Exploring a nanobody interface on phosphoribosylpyrophosphate synthetase

The surface this nanobody covers is a patch of loops, strands and helix, where exposed isoleucines and a tyrosine lie among small polar side chains. It belongs to a Bacteroidota phosphoribosylpyrophosphate synthetase, and the sequence used may be just one domain. All structures and outcomes here come from computed predictions of the interface, not from binding measurements.

Target sequence: MKNYDTLSEAINDLISNGYTYDFNLHQDCIKCASISIEIHPEDFEVDEFYRFEGMSSTDDNSILYAISSKNGIKGLLVDAYGVYSENLNEKMIQKLKMKH

Starting nanobody: QVQLQESGGGLVQAGGSLRLSCAASGITIRNKVMAWYRQTPGKQRERIAIIFPDGSAEYVDSVKGRFTISRDDAKNTMYLQMNSLIPEDTAVYYCNLHLQQLRLSQEFWGRGTQVTVSS

Co-folded model of the target and the binder:
């Protein structure tokens, strides 16, 4: 919905809109380490996503996801080089790819 | 200044019940994650129940079916209903409020309330 020039700009704005948790990507879920929970694909939705591209055509790209869970947790997931380097299962792929 | 005040602890016979309360001041609990912890001497503090903004909850196996965490956002208070108490439940119980701002996590704690279950 909004246009952001940088990843940092997007993160700061989304935090002010309540996306304050930091999620980590795993093959079958996202995890929130600060409260020690995991959230499976049927329990979260991608509200917004933004792509940020570097000057190089290589691994400088990142995708920022703003995510809401059914239990009311809102947070951010940054996918830069697959931070956890694991193959996503089909449900995770569909959940994250459906926001082309 | 944020303060969390537990109440409702005490001495109870095995099989009995207690209800703990945690009244918050200086912060609203609405949209915050809160939890109950307990600690016995010489051991690490253990989270036994967590409650989310929507009122849903998760429990450790040792208290599932016996304890119920709840929240009343209008009264700015969290509760722990403890039923079918056993001596192993004897501990200091702590109220916890988690405030997250991305990479900055803040936790607020109550002073704790003693629960003693006699056999």
């Amino acid at each position: 919905m909004k246009n952001y020039d940088t990843l940092s700009e997007a993160i700061n704005d989304l935090i002010s809109n309540g996306y304050t948790y930091d999620f980590n990507l795993h093959q079958d879920c996202i995890k929130c380490a600060s409260i020690s929970i995991e959230i499976h694909p049927e329990d979260f939705e991608v509200d917004e996503f933004y792509r940020f591209e570097g000057m190089s055509s290589t691994d400088d790209n990142s995708i920022l996801y703003a995510i809401s869970s059914k239990n009311g947790i809102k947070g951010l997931l940054v996918d830069a080089y697959g931070v956890y380097s694991e193959n996503l299962n089909e449900k995770m792929i569909q959940k994250l790819k459906m926001k082309h | 200044q944020v303060q969390l005040q537990e109440s409702g602890g005490g001495l109870v016979q095995a099989g009995g019940s207690l209800r703990l309360s945690c009244a918050a001041s200086g912060i609203t609990i609405r949209n915050k994650v809160m939890a109950w912890y307990r600690q016995t001497p010489g051991k690490q503090r253990e989270r036994i129940a967590i409650i989310f903004p929507d009122g849903s909850a998760e429990y450790v196996d040792s208290v599932k079916g016996r304890f119920t965490i709840s929240r009343d956002d209008a009264k700015n208070t969290m509760y722990l209903q403890m039923n079918s108490l056993i001596p192993e439940d004897t501990a200091v119980y702590y109220c916890n409020l988690h405030l997250q701002q991305l990479r900055l996590s803040q936790e607020f704690w109550g002073r704790g309330t003693q629960v003693t279950v006699s056999s």

Residues are numbered sequentially along each chain, not by an antibody scheme. Mutations are always in the binder, and each variant is made from the running best and compared with it.

At the start, the binder's CDR2 loop covers the target's Ile37, Asn71 and Ile73, while CDR3 reaches Ile15, Thr20, Tyr21, Ser34 and Ile35. The binder's Val33 in CDR1 also touches Ile35, whose backbone hydrogen-bonds with the binder's framework residue Arg47.

1. F52H+S56R changes two CDR2 residues: Phe52, which lies against the target's Ile37, Asn71 and Ile73, and Ser56, which grazes Asn71. The variant scores far below the running best. It has no reliable predicted pose. Histidine may be too polar for the isoleucines, though the bulky arginine could also contribute.

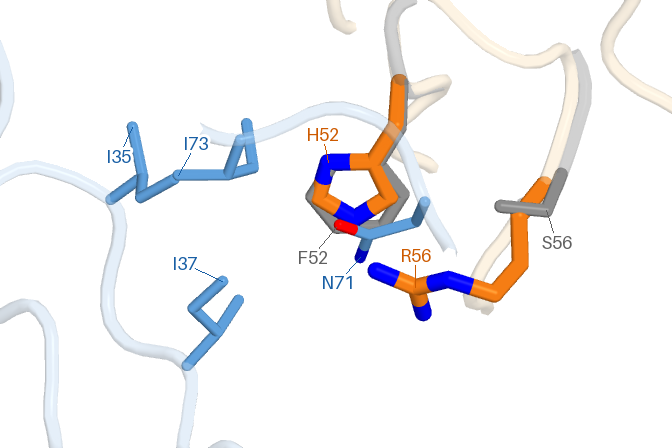
F52H+S56R laid onto the earlier pose near target Ile37, Asn71 and Ile73, with old side chains gray, new ones orange and target residues blue. Here and below, any dashes link polar atoms that lie close in one sampled model; the text goes by what most predictions agree on, which may be fewer bonds.

2. F52H+P53F pairs that histidine with a replacement for Pro53, which rests on the target's Ile73. This scores far below the running best, and the model cannot place it with confidence. Histidine is again suspect, but exchanging a compact, rigid proline for a large ring may also disturb CDR2.

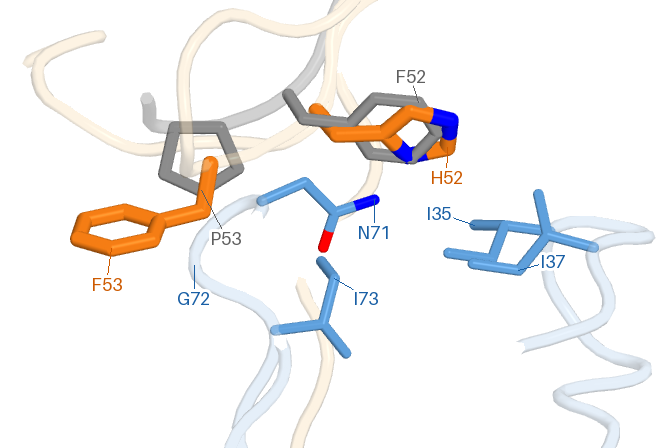
F52H+P53F laid onto the earlier pose near target Ile37, Asn71 and Ile73.

3. P53L+D54H replaces Pro53 and its neighbor Asp54, which touches the target's Asn71 and forms a backbone-to-backbone hydrogen bond with it. The score is about level, so the running best stays. Leu53 brushes target Asn71, Gly72 and Ile73, while His54 leans on Gly72 without the backbone bond. The new contacts may offset those lost.

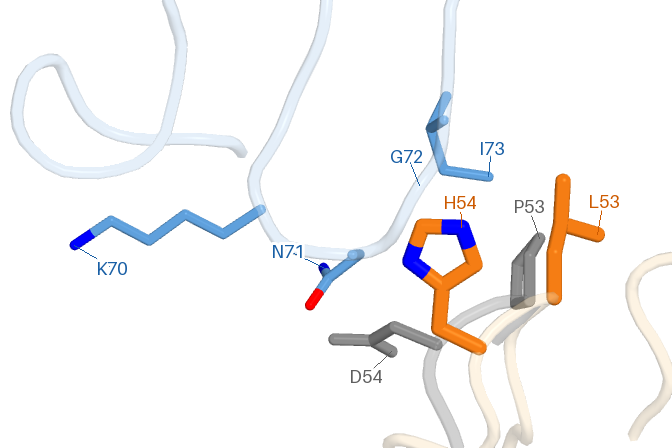
P53L+D54H beside target Lys70, Asn71, Gly72 and Ile73.

4. I50Y+P53H mutates CDR2's Ile50, in light contact with the target's Ile35, along with Pro53 over Ile73. The pair falls far below the running best. No dependable pose emerges, perhaps because tyrosine crowds the interface or histidine suits the nonpolar Ile73 poorly.

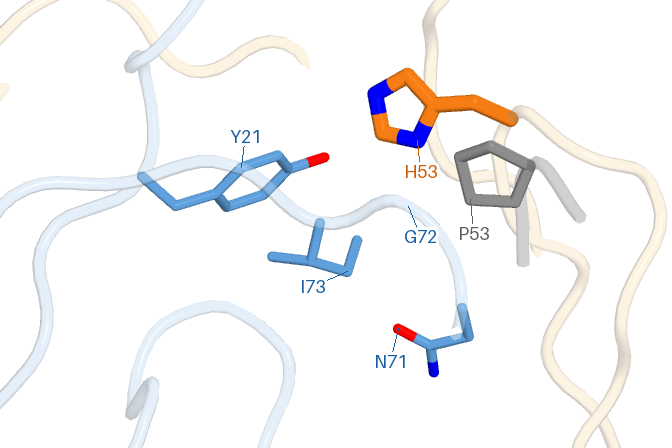
P53H near target Tyr21, Asn71, Gly72 and Ile73.

5. F52M+L102I alters Phe52, over the target's Ile37 and Ile73, and CDR3's Leu102, which touches Ile15. It scores below the running best, with an uncertain pose. Both replacements are hydrophobic, so shape may matter: methionine is more flexible than a ring, and isoleucine branches nearer the backbone than leucine.

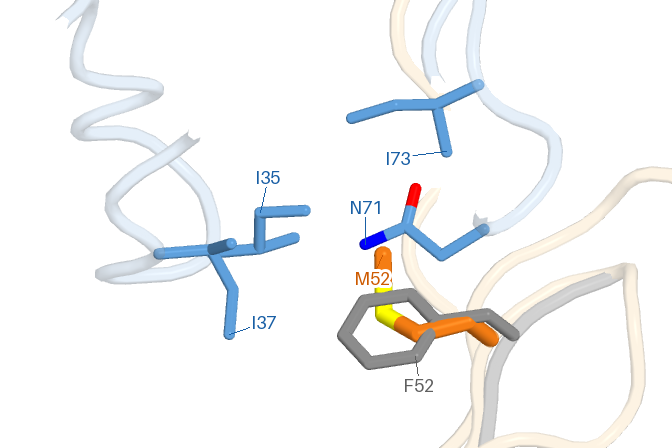
F52M near target Ile35, Ile37, Asn71 and Ile73.

6. P53K+Q100E introduces charges at Pro53, beside the target's Ile73, and at CDR3's Gln100, which contacts Thr20 and Tyr21 and hydrogen-bonds to Ser34. The result is far below the running best, and its placement is unreliable. Lysine seems a poor partner for isoleucine, but this pair cannot separate the two mutations.

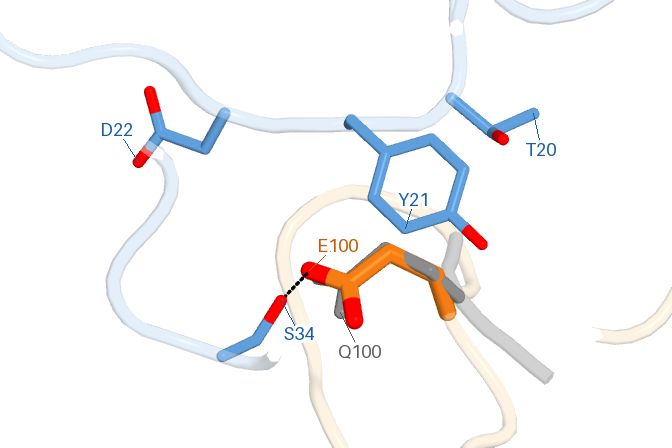
Q100E near target Thr20, Tyr21, Asp22 and Ser34.

7. F52L+S56N returns to Phe52, on the target's Ile37, Asn71 and Ile73, and Ser56, at the edge of Asn71. It roughly ties the running best and is not kept. Leu52 retains Ile37 and Asn71 but loses Ile73, and Asn56 still only grazes Asn71. A branched hydrophobe can apparently stand in for the ring.

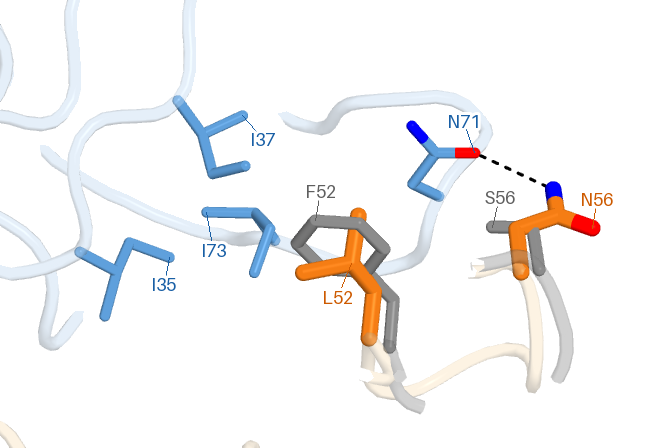
F52L+S56N near target Ile35, Ile37, Asn71 and Ile73.

8. P53A+D54A+Q100D shortens the binder residues that meet the target's Ile73, Asn71 and Ser34, respectively. This variant lands far below the running best. With no trustworthy pose, the cause is open: the alanines offer less surface, and aspartate may be too short to reach Ser34.

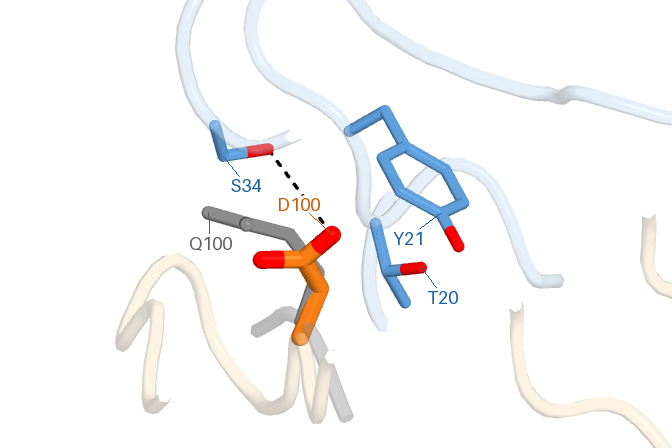
Q100D near target Thr20, Tyr21 and Ser34.

9. K32R+D54N changes CDR1's Lys32, which has no lasting target contact, and Asp54, bonded to the backbone of the target's Asn71. The score is essentially unchanged, and the running best stands. Arg32 makes no lasting contact either. Asn54 keeps the Asn71 interactions and adds a hydrogen bond to the backbone of target Lys70, plausibly because its amide can donate one where aspartate cannot.

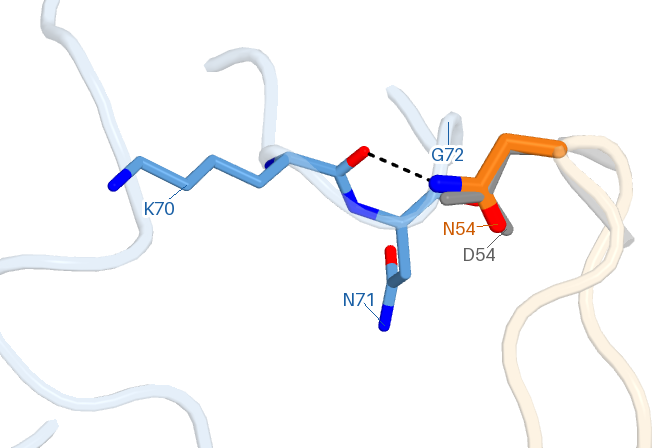
D54N beside target Lys70, Asn71 and Gly72.

10. F52Q+D54N combines that asparagine, next to the target's Asn71, with a replacement for the ring covering Ile37 and Ile73. It scores far below the running best and yields no convincing pose. Since D54N was tolerated in variant 9, the likelier cause is a polar glutamine facing the isoleucines.

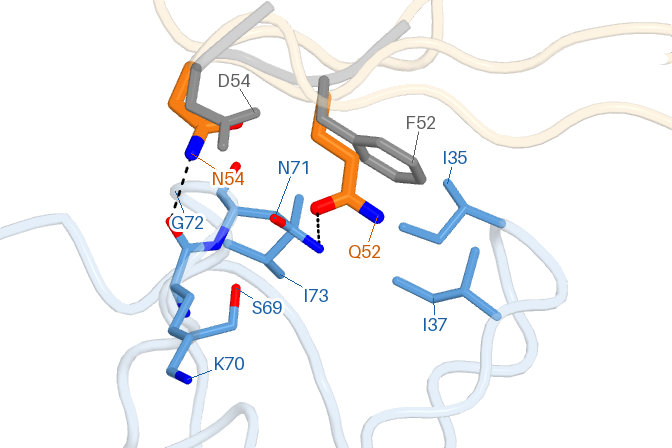
F52Q+D54N near target Ile37, Lys70, Asn71 and Ile73.

11. V33Y+P53Q enlarges Val33, which sits against the target's Ile35, and Pro53, against Ile73. The score drops far below the running best, and the pose is unresolved. Either mutation could spoil a close nonpolar fit, tyrosine through bulk or glutamine through polarity.

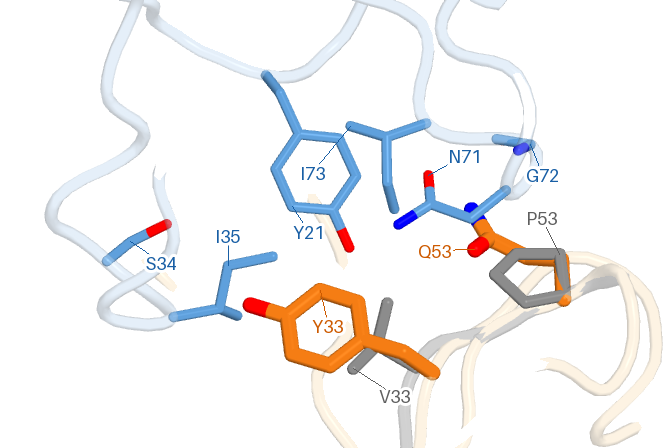
V33Y+P53Q laid onto the earlier pose near target Ile35 and Ile73.

12. D54N+Q100E exchanges an acid for an amide beside the target's Asn71, and an amide for an acid beside Thr20, Tyr21 and Ser34. It scores above the running best and takes its place. Asn54 again adds the bond to the Lys70 backbone. Glu100 keeps Tyr21 and the Ser34 hydrogen bond, and its backbone bonds to Thr20, although the binder's Phe52 loses touch with Ile73. These hydrogen bonds may explain the gain, but neither mutation is tested alone. The result also points to P53K as the trouble in variant 6.

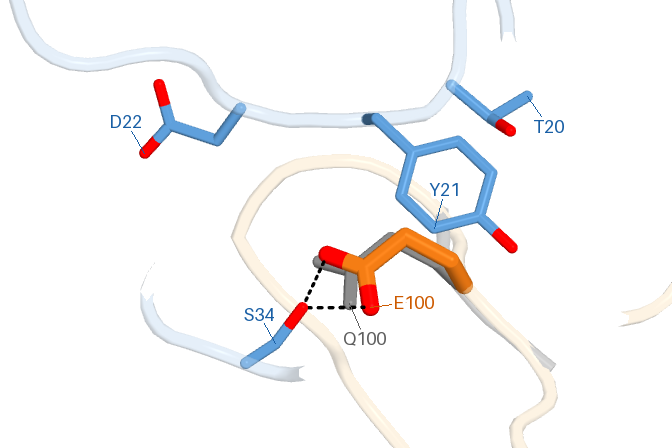
Q100E beside target Thr20, Tyr21, Asp22 and Ser34.

13. I29V+N31G+L102D changes CDR1's Ile29 and Asn31, neither in steady contact, and Leu102, which now touches the target's Ile15, Asp22 and Leu76 and shares a backbone hydrogen bond with Thr20. The trio scores above the running best and is carried forward. None of the new residues holds a target contact. The binder's Phe52 regains Ile73, while Glu100 loses its backbone bond to Thr20. The contacts do not explain the gain, but Leu102 is evidently dispensable here.

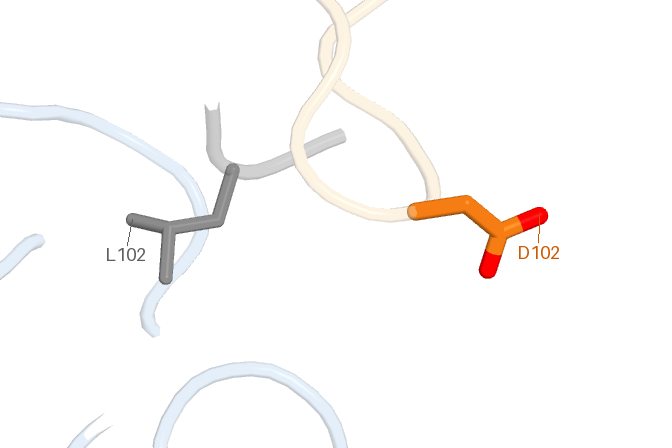
L102D with the old binder laid onto the new pose and no target residue close enough to draw.

14. G55D+E107D mutates Gly55 in CDR2 and Glu107 in CDR3, neither of which steadily touches the target. Scoring above the running best, it becomes the new one. Both aspartates remain out of contact, but the binder's His98 recovers contact with target Tyr21 and Ser34. The effect may be indirect, through loop shape or charge.

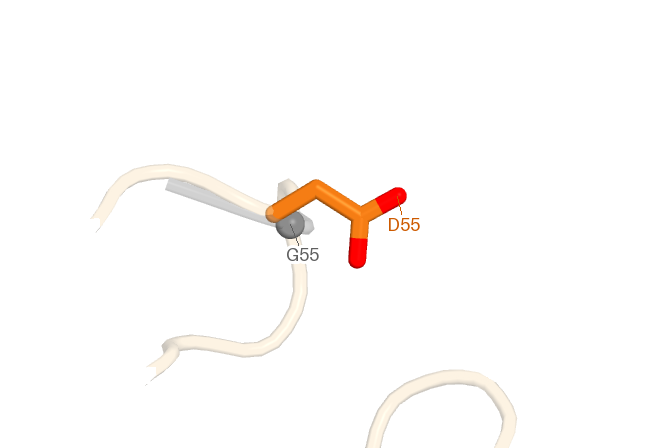
G55D, with no target residue close enough to draw.

15. F52K+P53H+R103Q replaces Phe52 and Pro53, together covering the target's Ile37 and Asn71 to Ile73, and CDR3's Arg103, which now hydrogen-bonds to Asn12 and lies along Ile15. It comes in far below the running best, without a credible pose. Lysine would put a charge against the isoleucines, and glutamine may not reach Asn12, so several causes are plausible.

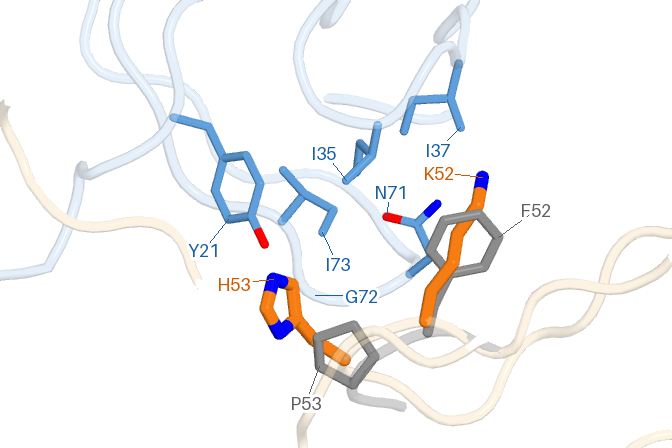
F52K+P53H laid onto the earlier pose near target Ile37, Asn71 and Ile73.

16. F52Y+P53G+E58D adds a hydroxyl to the ring over the target's Ile37 and Ile73, removes the proline on Gly72 and Ile73, and shortens CDR2's noncontacting Glu58. The variant scores far below the running best and cannot be placed reliably. Glycine may loosen the loop, or the hydroxyl may fit poorly among nonpolar groups.

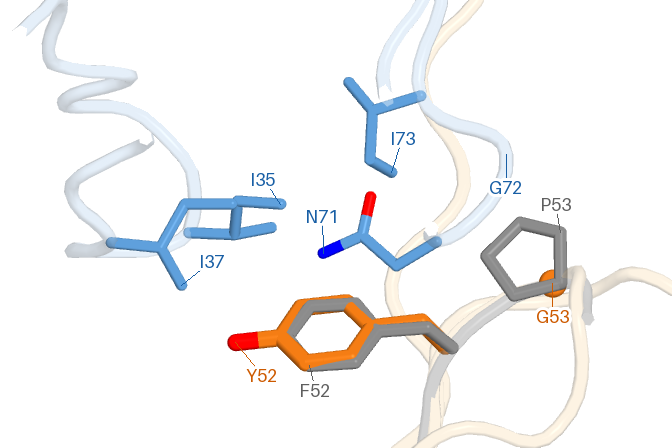
F52Y+P53G laid onto the earlier pose near target Ile37, Asn71 and Ile73.

17. N54D+H98L+S105Q reverts Asn54, bonded to the target's Lys70 and Asn71, and changes two CDR3 residues: His98, against Tyr21, Ser34 and Ile35, and Ser105, which skims Ser34. The outcome is far below the running best. Asp54 loses the Lys70 bond and Leu98 loses Tyr21, while Gln105 settles against Ser34. Those losses probably outweigh the added contact.

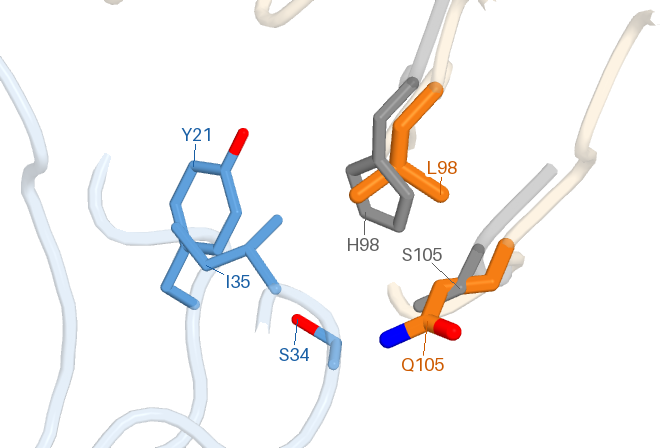
H98L+S105Q beside target Tyr21, Ser34 and Ile35.

18. I50G+S56G removes the side chains of Ile50, lightly touching the target's Ile35 and Ile37, and Ser56, lightly touching Asn71. This scores far below the running best. Neither glycine keeps a contact. Such small losses hardly explain the drop, so the original residues may also support the shape of CDR2.

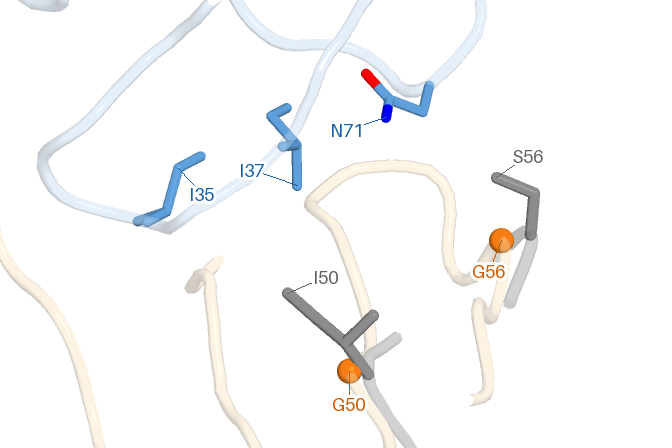
I50G+S56G near target Ile35, Ile37 and Asn71.

19. P53I+S56T+S105V puts beta-branched residues in place of Pro53, on the target's Gly72 and Ile73, and Ser56 and Ser105, which brush Asn71 and Ser34. The score is far below the running best. Ile53 keeps only Ile73, while Thr56 and Val105 remain marginal. The binder's Val33 loses Ile35 and Asn54 loses its backbone bond with Asn71, suggesting that branching near the backbone shifts the fit.

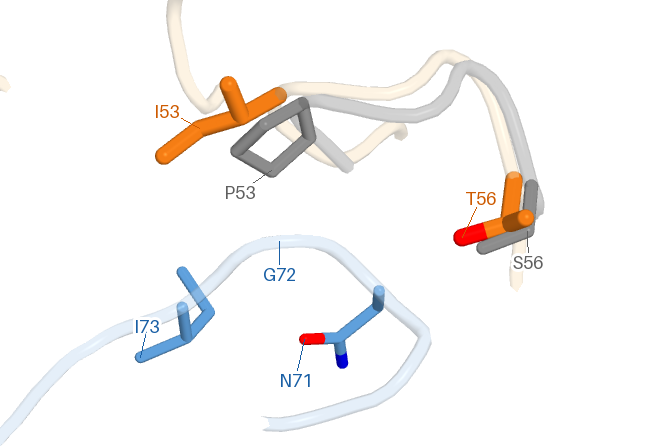
P53I+S56T beside target Asn71, Gly72 and Ile73.

The best design overall is variant 14, carrying I29V+N31G+D54N+G55D+Q100E+L102D+E107D. It scores far above the starting nanobody, and its interface is predicted with confidence.

Final sequence: QVQLQESGGGLVQAGGSLRLSCAASGITVRGKVMAWYRQTPGKQRERIAIIFPNDSAEYVDSVKGRFTISRDDAKNTMYLQMNSLIPEDTAVYYCNLHLEQDRLSQDFWGRGTQVTVSS

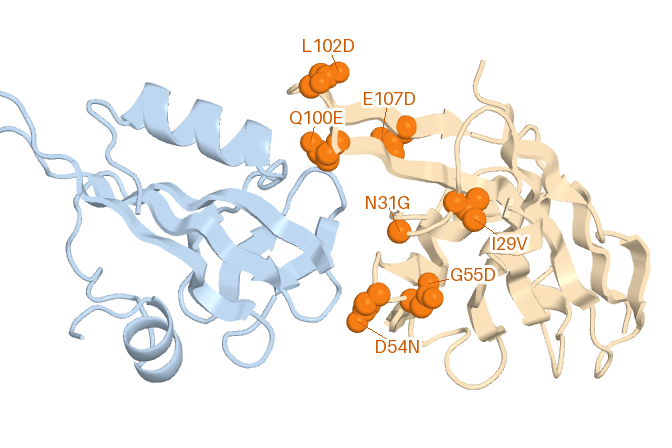
The whole final complex, with the target pale blue, the binder pale orange and side chains that differ from the start as orange spheres.

The predictions favor a binder that covers this target's isoleucines with closely fitting nonpolar side chains: Val33 on Ile35, Phe52 on Ile37 and Ile73, and Pro53 on Gly72 and Ile73. Leucine is tolerated at binder position 52 or 53 in the pairs tried, without a gain.

Around that core, they favor hydrogen-bonding partners. The binder's Asn54 engages the Lys70 and Asn71 backbone, Arg47 the Ile35 and Ser36 backbone, and Glu100 Ser34. The ring of binder His98 meets Tyr21, Ser34 and Ile35, while the long Arg103 spans Ile15 and bonds to Asn12. Binder position 102 need not be hydrophobic.

The predictions disfavor polar or charged replacements at binder positions 52 and 53, extra bulk at 33 or 50, and glycines at 50, 53 or 56. Because every variant combines mutations, these are patterns across designs and not proven effects of single residues.